A tryptophan on a β-strand lies at the heart of this site, with a helix running alongside and loops gathered at one end. The target is a predicted secreted Zn-dependent protease from Pseudomonadaceae, and the binder is a 63-residue miniprotein. Every structure and effect on binding here is a prediction model's presumably reasonable guess, not a measurement.

Target sequence: MLLASHQAKAKPVTDFELQHYEVTGSTIAEIKRSMAKKSPIRTGNKGFGGVTVWSLDTTYTTVETPDGGCEVRDPKVFLKVKIVLPKLRPGPRLSRQARAEWERFLGALRAHEMLHAKNGLYTAETIEKRMTNLRTKVSCHRTKEVLNQGSQALISNITQRDRDMDRDTRHGETQGAYLDDRVDLHQQAVRR

Starting binder: MEEKEIEVSIDGKEWIKVKAPINFESLLELAKEILPKEDDFGVLFFRYRKDDDLPHIFMVPIF

Predicted complex (target, then binder):
């Protein structure tokens, strides 16, 4: 076993992009309304703070083996992830309570969207592992068909998990990705 | 960007031919147009290579 083959673990080529849309407001209630208007995320009856999109591409070569089988060579997986989150425009001063709530919300929202990104990475890593050092006892034509069908099935299954997660957490609300505008009442009660 | 003839599928089984630039943003906009608006999430499979060159671009829009 060569040291280079032991030390070189295949990793997907990952392109990560974070994009923002701007929101405004001097209270949490105002920020919530701004998000509803400005969010690029449309789902009919649902408003969401953020979104994650990911895509995969794969390349590899094959070599026929003397026994009629196939060896997969040089697998590469390309993952692109795009996350879109709100960004508060610098300007009107928030109360201390409103700023804390905004920052708590943004952290929870980012963490929720990162779960979707992690599913994309898991998918990419799984596909690359399946192809790494793969040798089959069927033709290369059949080997490519099986790999393609398996990758499509995996992507569909992981996408269903993403869909179920967002349904079950209400797009992260159960994980804290919601804005609680009751902090605005504290502003009225304690602010000088 | 130059458009290419590509094949797209929502289920990986039935494929239709379209012309589109091959880049992330253009394919994402195509996915938003093709996927049912009632669904919050979906996947659109793409393929634009032929024969034994079977790598595909997969797009997984999460709306």
């Amino acid at each position: 076993m060569l040291l280079a083959s032991h030390q070189a673990k295949a990793k997907p080529v990952t392109d990560f992009e974070l994009q923002h849309y701007e929101v405004t407001g001097s209270t949490i209630a105002e920020i919530k309304r701004s998000m509803a208007k400005k969010s690029p995320i449309r789902t009919g009856n649902k408003g969401f703070g953020g979104v994650t999109v990911w895509s995969l591409d794969t390349t590899y070569t094959t070599v026929e083996t003397p026994d009629g089988g196939c060896e997969v060579r040089d697998p590469k997986v390309f993952l692109k992830v795009k996350i879109v989150l709100p960004k508060l425009r610098p300007g009107p001063r928030l109360s201390r309570q409103a700023r804390a709530e905004w920052e708590r919300f943004l952290g929870a929202l980012r963490a929720h969207e990162m779960l979707h990104a992690k599913n994309g990475l898991y998918t990419a890593e799984t596909i690359e592992k399946r192809m790494t050092n793969l040798r089959t006892k069927v033709s290369c034509h059949r080997t490519k068909e099986v790999l393609n069908q398996g990758s499509q099935a995996l992507i569909s299954n992981i996408t269903q998990r993403d869909r179920d997660m967002d349904r079950d957490t209400r797009h992260g609300e159960t994980q804290g990705a919601y804005l609680d505008d009751r902090v605005d009442l504290h502003q009225q009660a304690v602010r000088r | 960007m130059e458009e290419k003839e590509i094949e797209v599928s929502i289920d990986g089984k039935e494929w239709i031919k379209v012309k589109a630039p091959i880049n992330f943003e253009s394919l994402l906009e195509l996915a938003k147009e093709i996927l049912p608006k009632e669904d919050d999430f979906g996947v659109l499979f793409f393929r634009y290579r032929k024969d034994d060159d079977l790598p595909h671009i997969f797009m997984v829009p999460i709306f």

The binder's fourth strand pairs with the target strand, through backbone hydrogen bonds from F58 to target L56 and from V60 to target W54. Its third strand meets the target helix, and its first helix rests on the target sheet. Residues belong to the binder unless marked as the target's. Each step mutates the current lead, initially the starting binder.

Step 1 is F24->D + L28->W + G42->Y. In the helix, F24 lies against target V53, S55, K80 and K82, and L28 against target V53; G42, in the third strand, has no steady partner. The calculation strongly disfavors the combination and finds no reliable pose. Stripping a ring from the sheet or adding bulk could each be responsible.

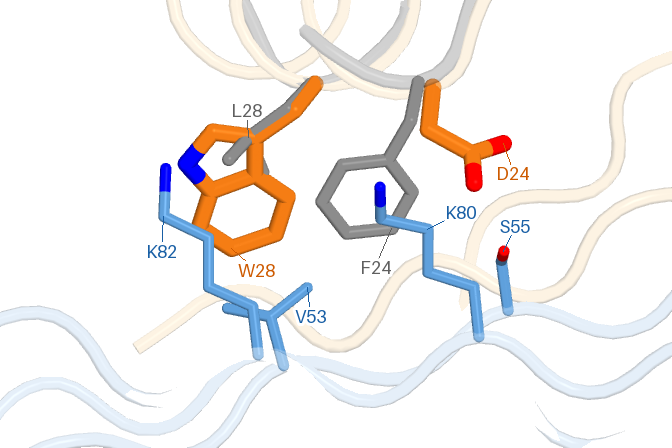
F24->D and L28->W overlaid on the earlier pose, with old side chains gray, new ones orange, and target V53, S55, K80 and K82 blue. Throughout, dashed lines are the polar contacts of just the one model drawn; a bond that most other predictions lack is treated as absent in the text.

Step 2, H56->E, changes a fourth-strand residue that only grazes target L56, D57 and T58. It is strongly disfavored, and the binder's placement becomes uncertain. A carboxylate beside target D57 may be repelled, so even a light contact can restrict the choice of charge.

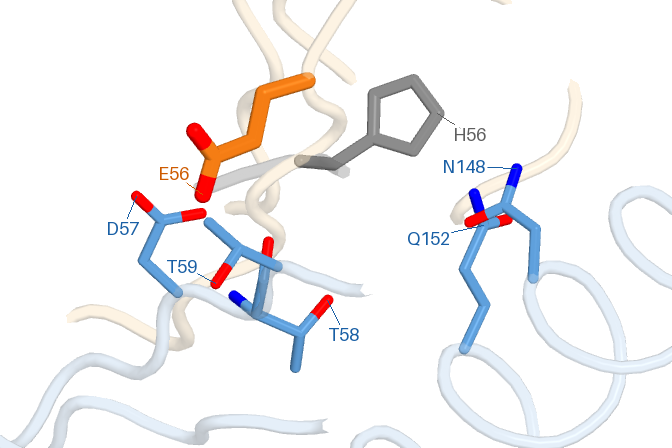
H56->E on the earlier pose, near target D57, T58 and N148.

Step 3 makes F24->L alone, replacing the ring over target V53, S55, K80 and K82. The calculation disfavors it. No dependable pose emerges; leucine is hydrophobic too, but probably covers this patch less fully.

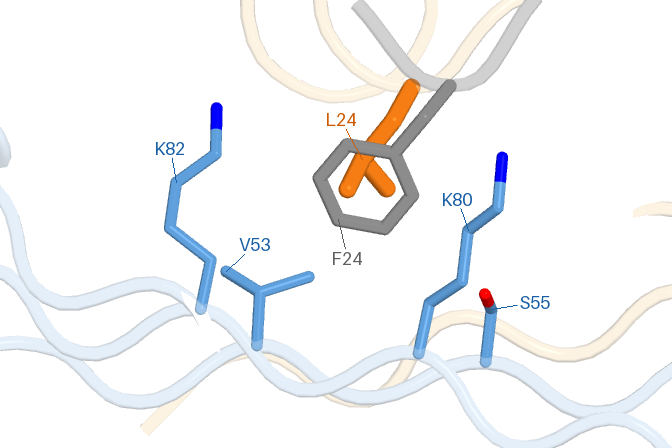
F24->L beside target V53, S55, K80 and K82.

In step 4, L54->D alters a fourth-strand leucine that brushes target Y60, K144 and N148. This mutation is disfavored. D54 forms a salt bridge with target K144, the pose shifts, and K50 pairs with target D57. Exposed salt bridges often gain little over contact with water, and these may not repay the rearrangement.

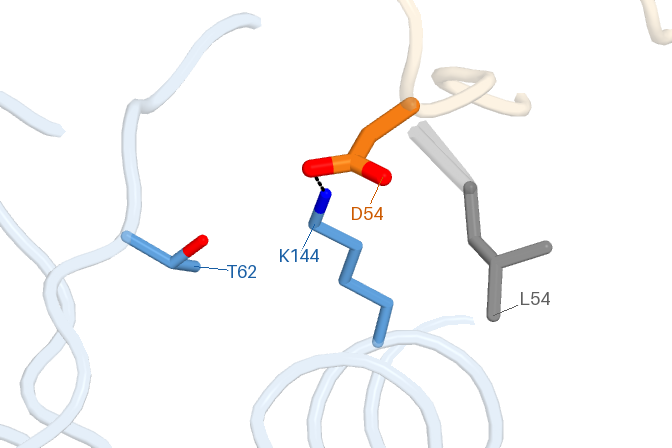
L54->D near target T62 and K144, with the old binder laid onto the new pose.

Step 5 is I62->Y, at the end of the fourth strand, where isoleucine touches target T52. The tyrosine is disfavored and leaves the complex poorly defined. Possibly the ring is too large for a spot that suits a compact, β-branched side chain.

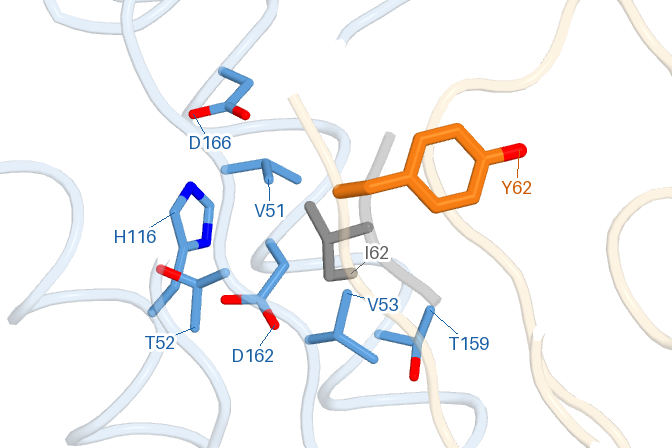
I62->Y on the earlier pose, among target T52, H116 and D162.

Step 6 combines D40->F + R49->I + L54->K. The old contacts are all faint: loop residue D40 with target T43 and H171, third-strand R49 with target D57, T58 and T59, and L54 with target Y60, K144 and N148. The calculation strongly disfavors the set and cannot settle on a pose. Removing a positive charge near target D57 and adding one near target K144 are plausible, unseparated causes.

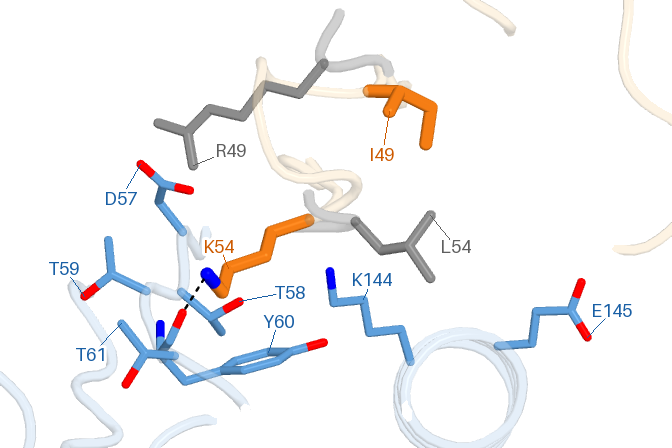
L54->K and R49->I near target D57, T59, Y60 and K144.

Step 7, F45->Y, adds a hydroxyl to a third-strand ring resting on target Q152 and I155. It is disfavored, with no trustworthy placement. The hydroxyl may lose water against the helix without finding a hydrogen-bond partner.

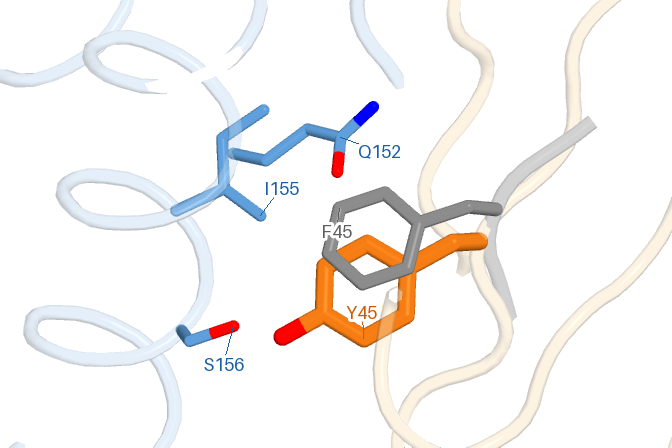
F45->Y on the earlier pose, beside target Q152, I155 and S156.

Step 8 tries D40->E + F41->E + F45->Y. D40 skims target T43 and H171, third-strand F41 leans on target R163 and D166, and F45 meets target Q152 and I155. The calculation disfavors this variant, and its pose is unresolved. Since F45->Y is disfavored alone, little can be concluded about the glutamates.

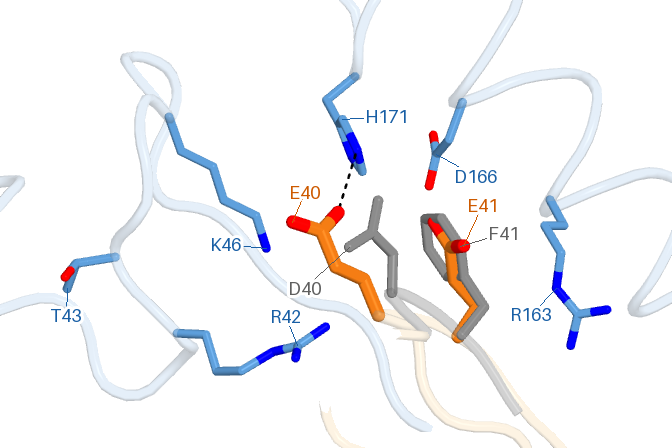
F41->E and D40->E near target K46, R163, D166 and H171.

Step 9 is P55->N, at a fourth-strand position with no lasting target contact. It is strongly favored by the calculation and becomes the current lead. N55 has no steady partner either, but H56 now reaches target N148, F58 target S151, and M59 target V53, while F45 leaves target I155. Proline constrains the backbone and lacks an amide hydrogen, so replacing it probably lets the pairing strand lie more regularly.

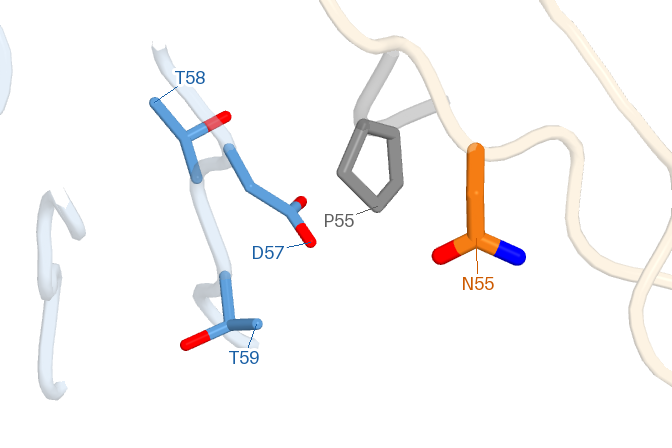
P55->N near target D57, T58 and T59.

Step 10 applies F24->L to this new lead, where the ring still spans target V53, S55, K80 and K82. Here it is strongly disfavored. Leucine retains only target V53 and K82. Farther off, D40 loses target H171 and F41 loses target T159, though V43 gains target I155. Incomplete coverage of the sheet seems to alter how the whole binder sits.

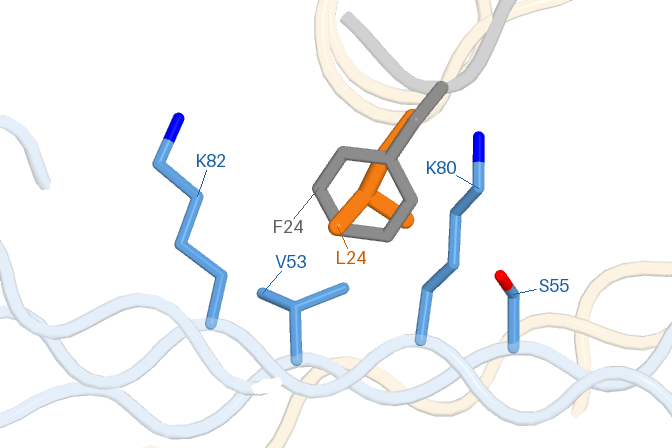
F24->L facing target V53, S55, K80 and K82.

Step 11 brings D11->K + V43->A + F58->L. Loop residue D11 has no regular target contact, and third-strand V43 touches target T159. F58 meets target S151 and I155 while its backbone bonds to target L56. The calculation strongly disfavors the trio, giving no credible pose. Shrinking the side chains that face the target helix may leave a gap, although no mutation is isolated.

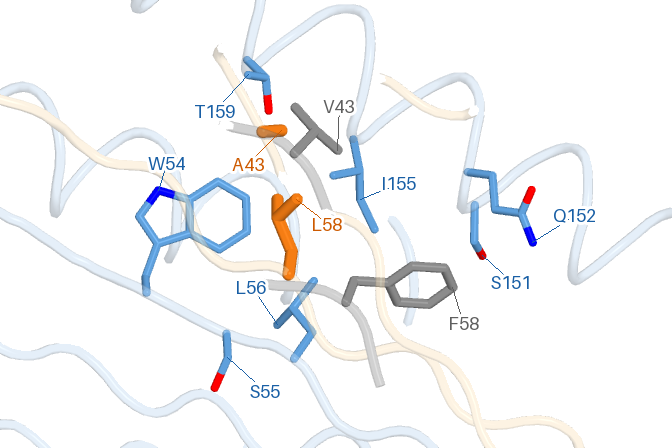
F58->L and V43->A among target L56, S151, I155 and T159.

Step 12, F24->Q, puts a flexible amide where the ring covers target V53, S55, K80 and K82. Glutamine is strongly disfavored. It touches only target K80, and M59 and P61 both lose target V53. E25 moves away from the like charge of target E17, apparently too small a compensation. As with leucine, the likely deficit is a broad, flat, nonpolar face.

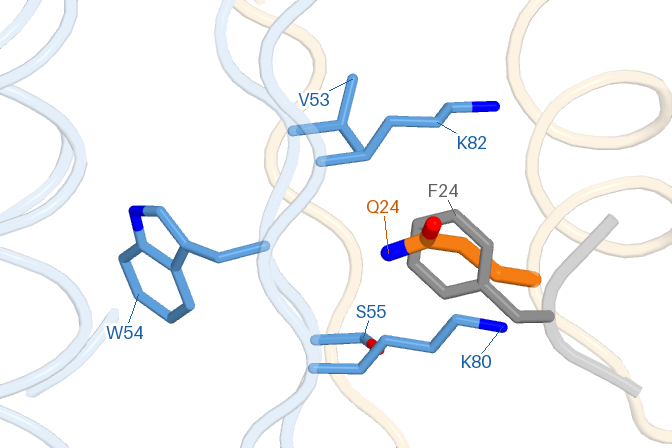
F24->Q beside target V53, S55, K80 and K82.

Step 13 makes F63->L at the C-terminus, where phenylalanine nestles against target I41, R42 and V51. The calculation strongly disfavors it. Leucine keeps only target V51, and H56 loses its hydrogen bond to target N148, although V43 gains target I155 and Y48 bonds to target D57. Losing touch with the target loop may be the cost.

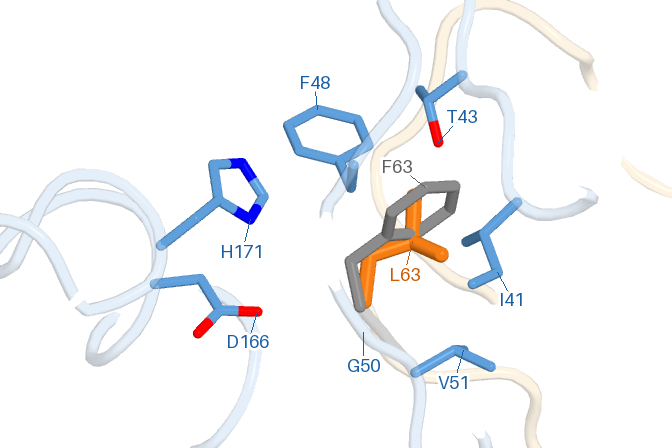
F63->L near target I41, F48, V51 and H171.

Step 14, F63->Y, modifies the same ring against target I41, R42 and V51. The calculation is essentially indifferent, and the current lead stays. Tyrosine holds target R42 and V51 but not I41, while M59 loses target V53. Retaining some loop contact may be enough.

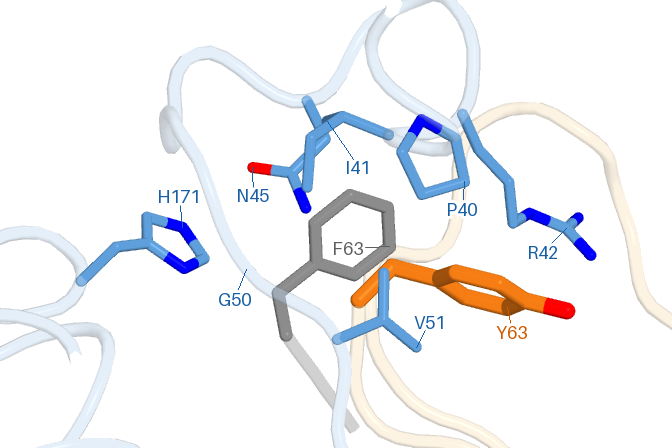
F63->Y near target I41, R42 and V51.

Step 15 is P61->M, replacing a fourth-strand proline that touches target V53. Methionine is favored and joins N55 in the current lead. It meets the same valine, so the contacts do not explain the gain. A less constrained strand backbone is again a reasonable inference.

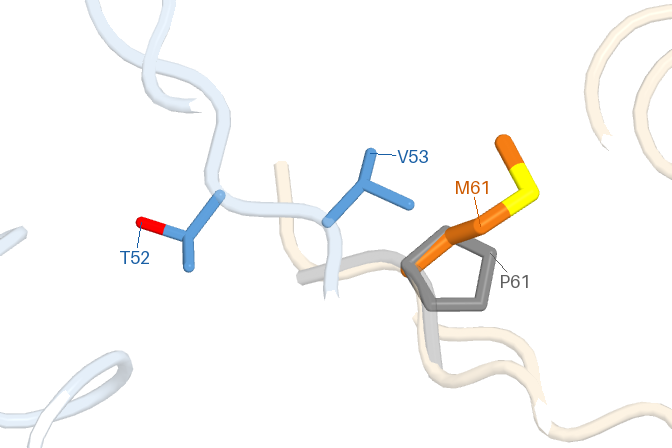
P61->M beside target T52 and V53.

Step 16 combines L28->E + F41->V + F63->A. Beforehand, L28 touches target V53, and F41 lies along target T159, D162 and R163. F63 meets target R42 and V51, with a backbone hydrogen bond to target H171. The calculation favors the set, which becomes the current lead. E28 forms a salt bridge with target K82, and V41 keeps the old partners while adding a backbone hydrogen bond to target R163. A63 settles against target I41 and F48, and F58 gains packing against target L56. Charge pairing and valine's preference for strands may both help, but no mutation can be credited alone. Unlike leucine, alanine keeps contact with the loop, at least in this company.

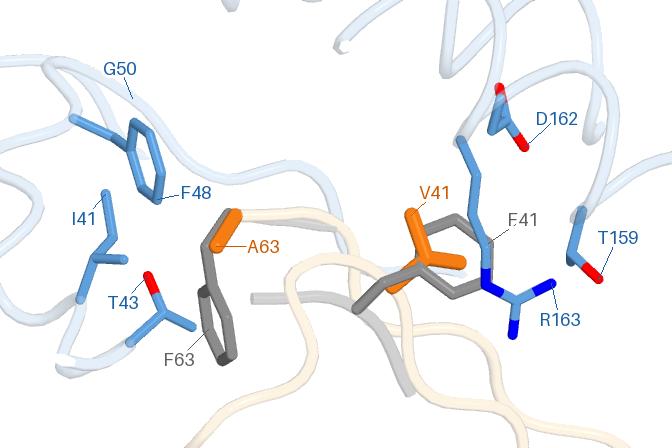
F63->A and F41->V with target I41, F48, T159, D162 and R163.

The best design overall carries L28->E + F41->V + P55->N + P61->M + F63->A, and the calculation strongly favors it over the start.

Final binder: MEEKEIEVSIDGKEWIKVKAPINFESLEELAKEILPKEDDVGVLFFRYRKDDDLNHIFMVMIA

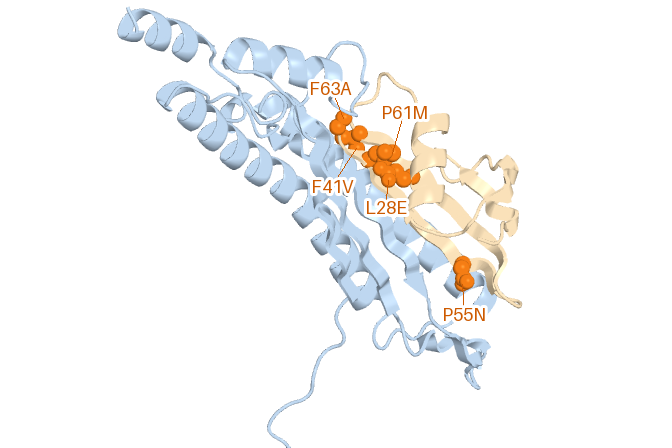
The final complex, with the target pale blue, the binder pale orange, and side chains that differ from the start as orange spheres.

For this target, the predictions favor a proline-free strand whose backbone, at binder positions 58, 60 and 62, pairs with target L56, W54 and T52. They favor phenylalanine at 24 over the patch around target V53, where leucine and glutamine both fall short. Facing the target's helices, the preferred design has nonpolar side chains: V41, V43, F45, F58 and I62.

Around this core, the modelled interface uses matched polar groups: E28 with target K82, D40 with target K46 and H171, D53 with target K144, and H56 with target N148. Position 63 appears to need contact with the target loop, though not necessarily through a ring. The predictions argue against leucine there, tyrosine at 45 or 62, glutamate at 56, and aspartate at 54, even though that aspartate makes a salt bridge.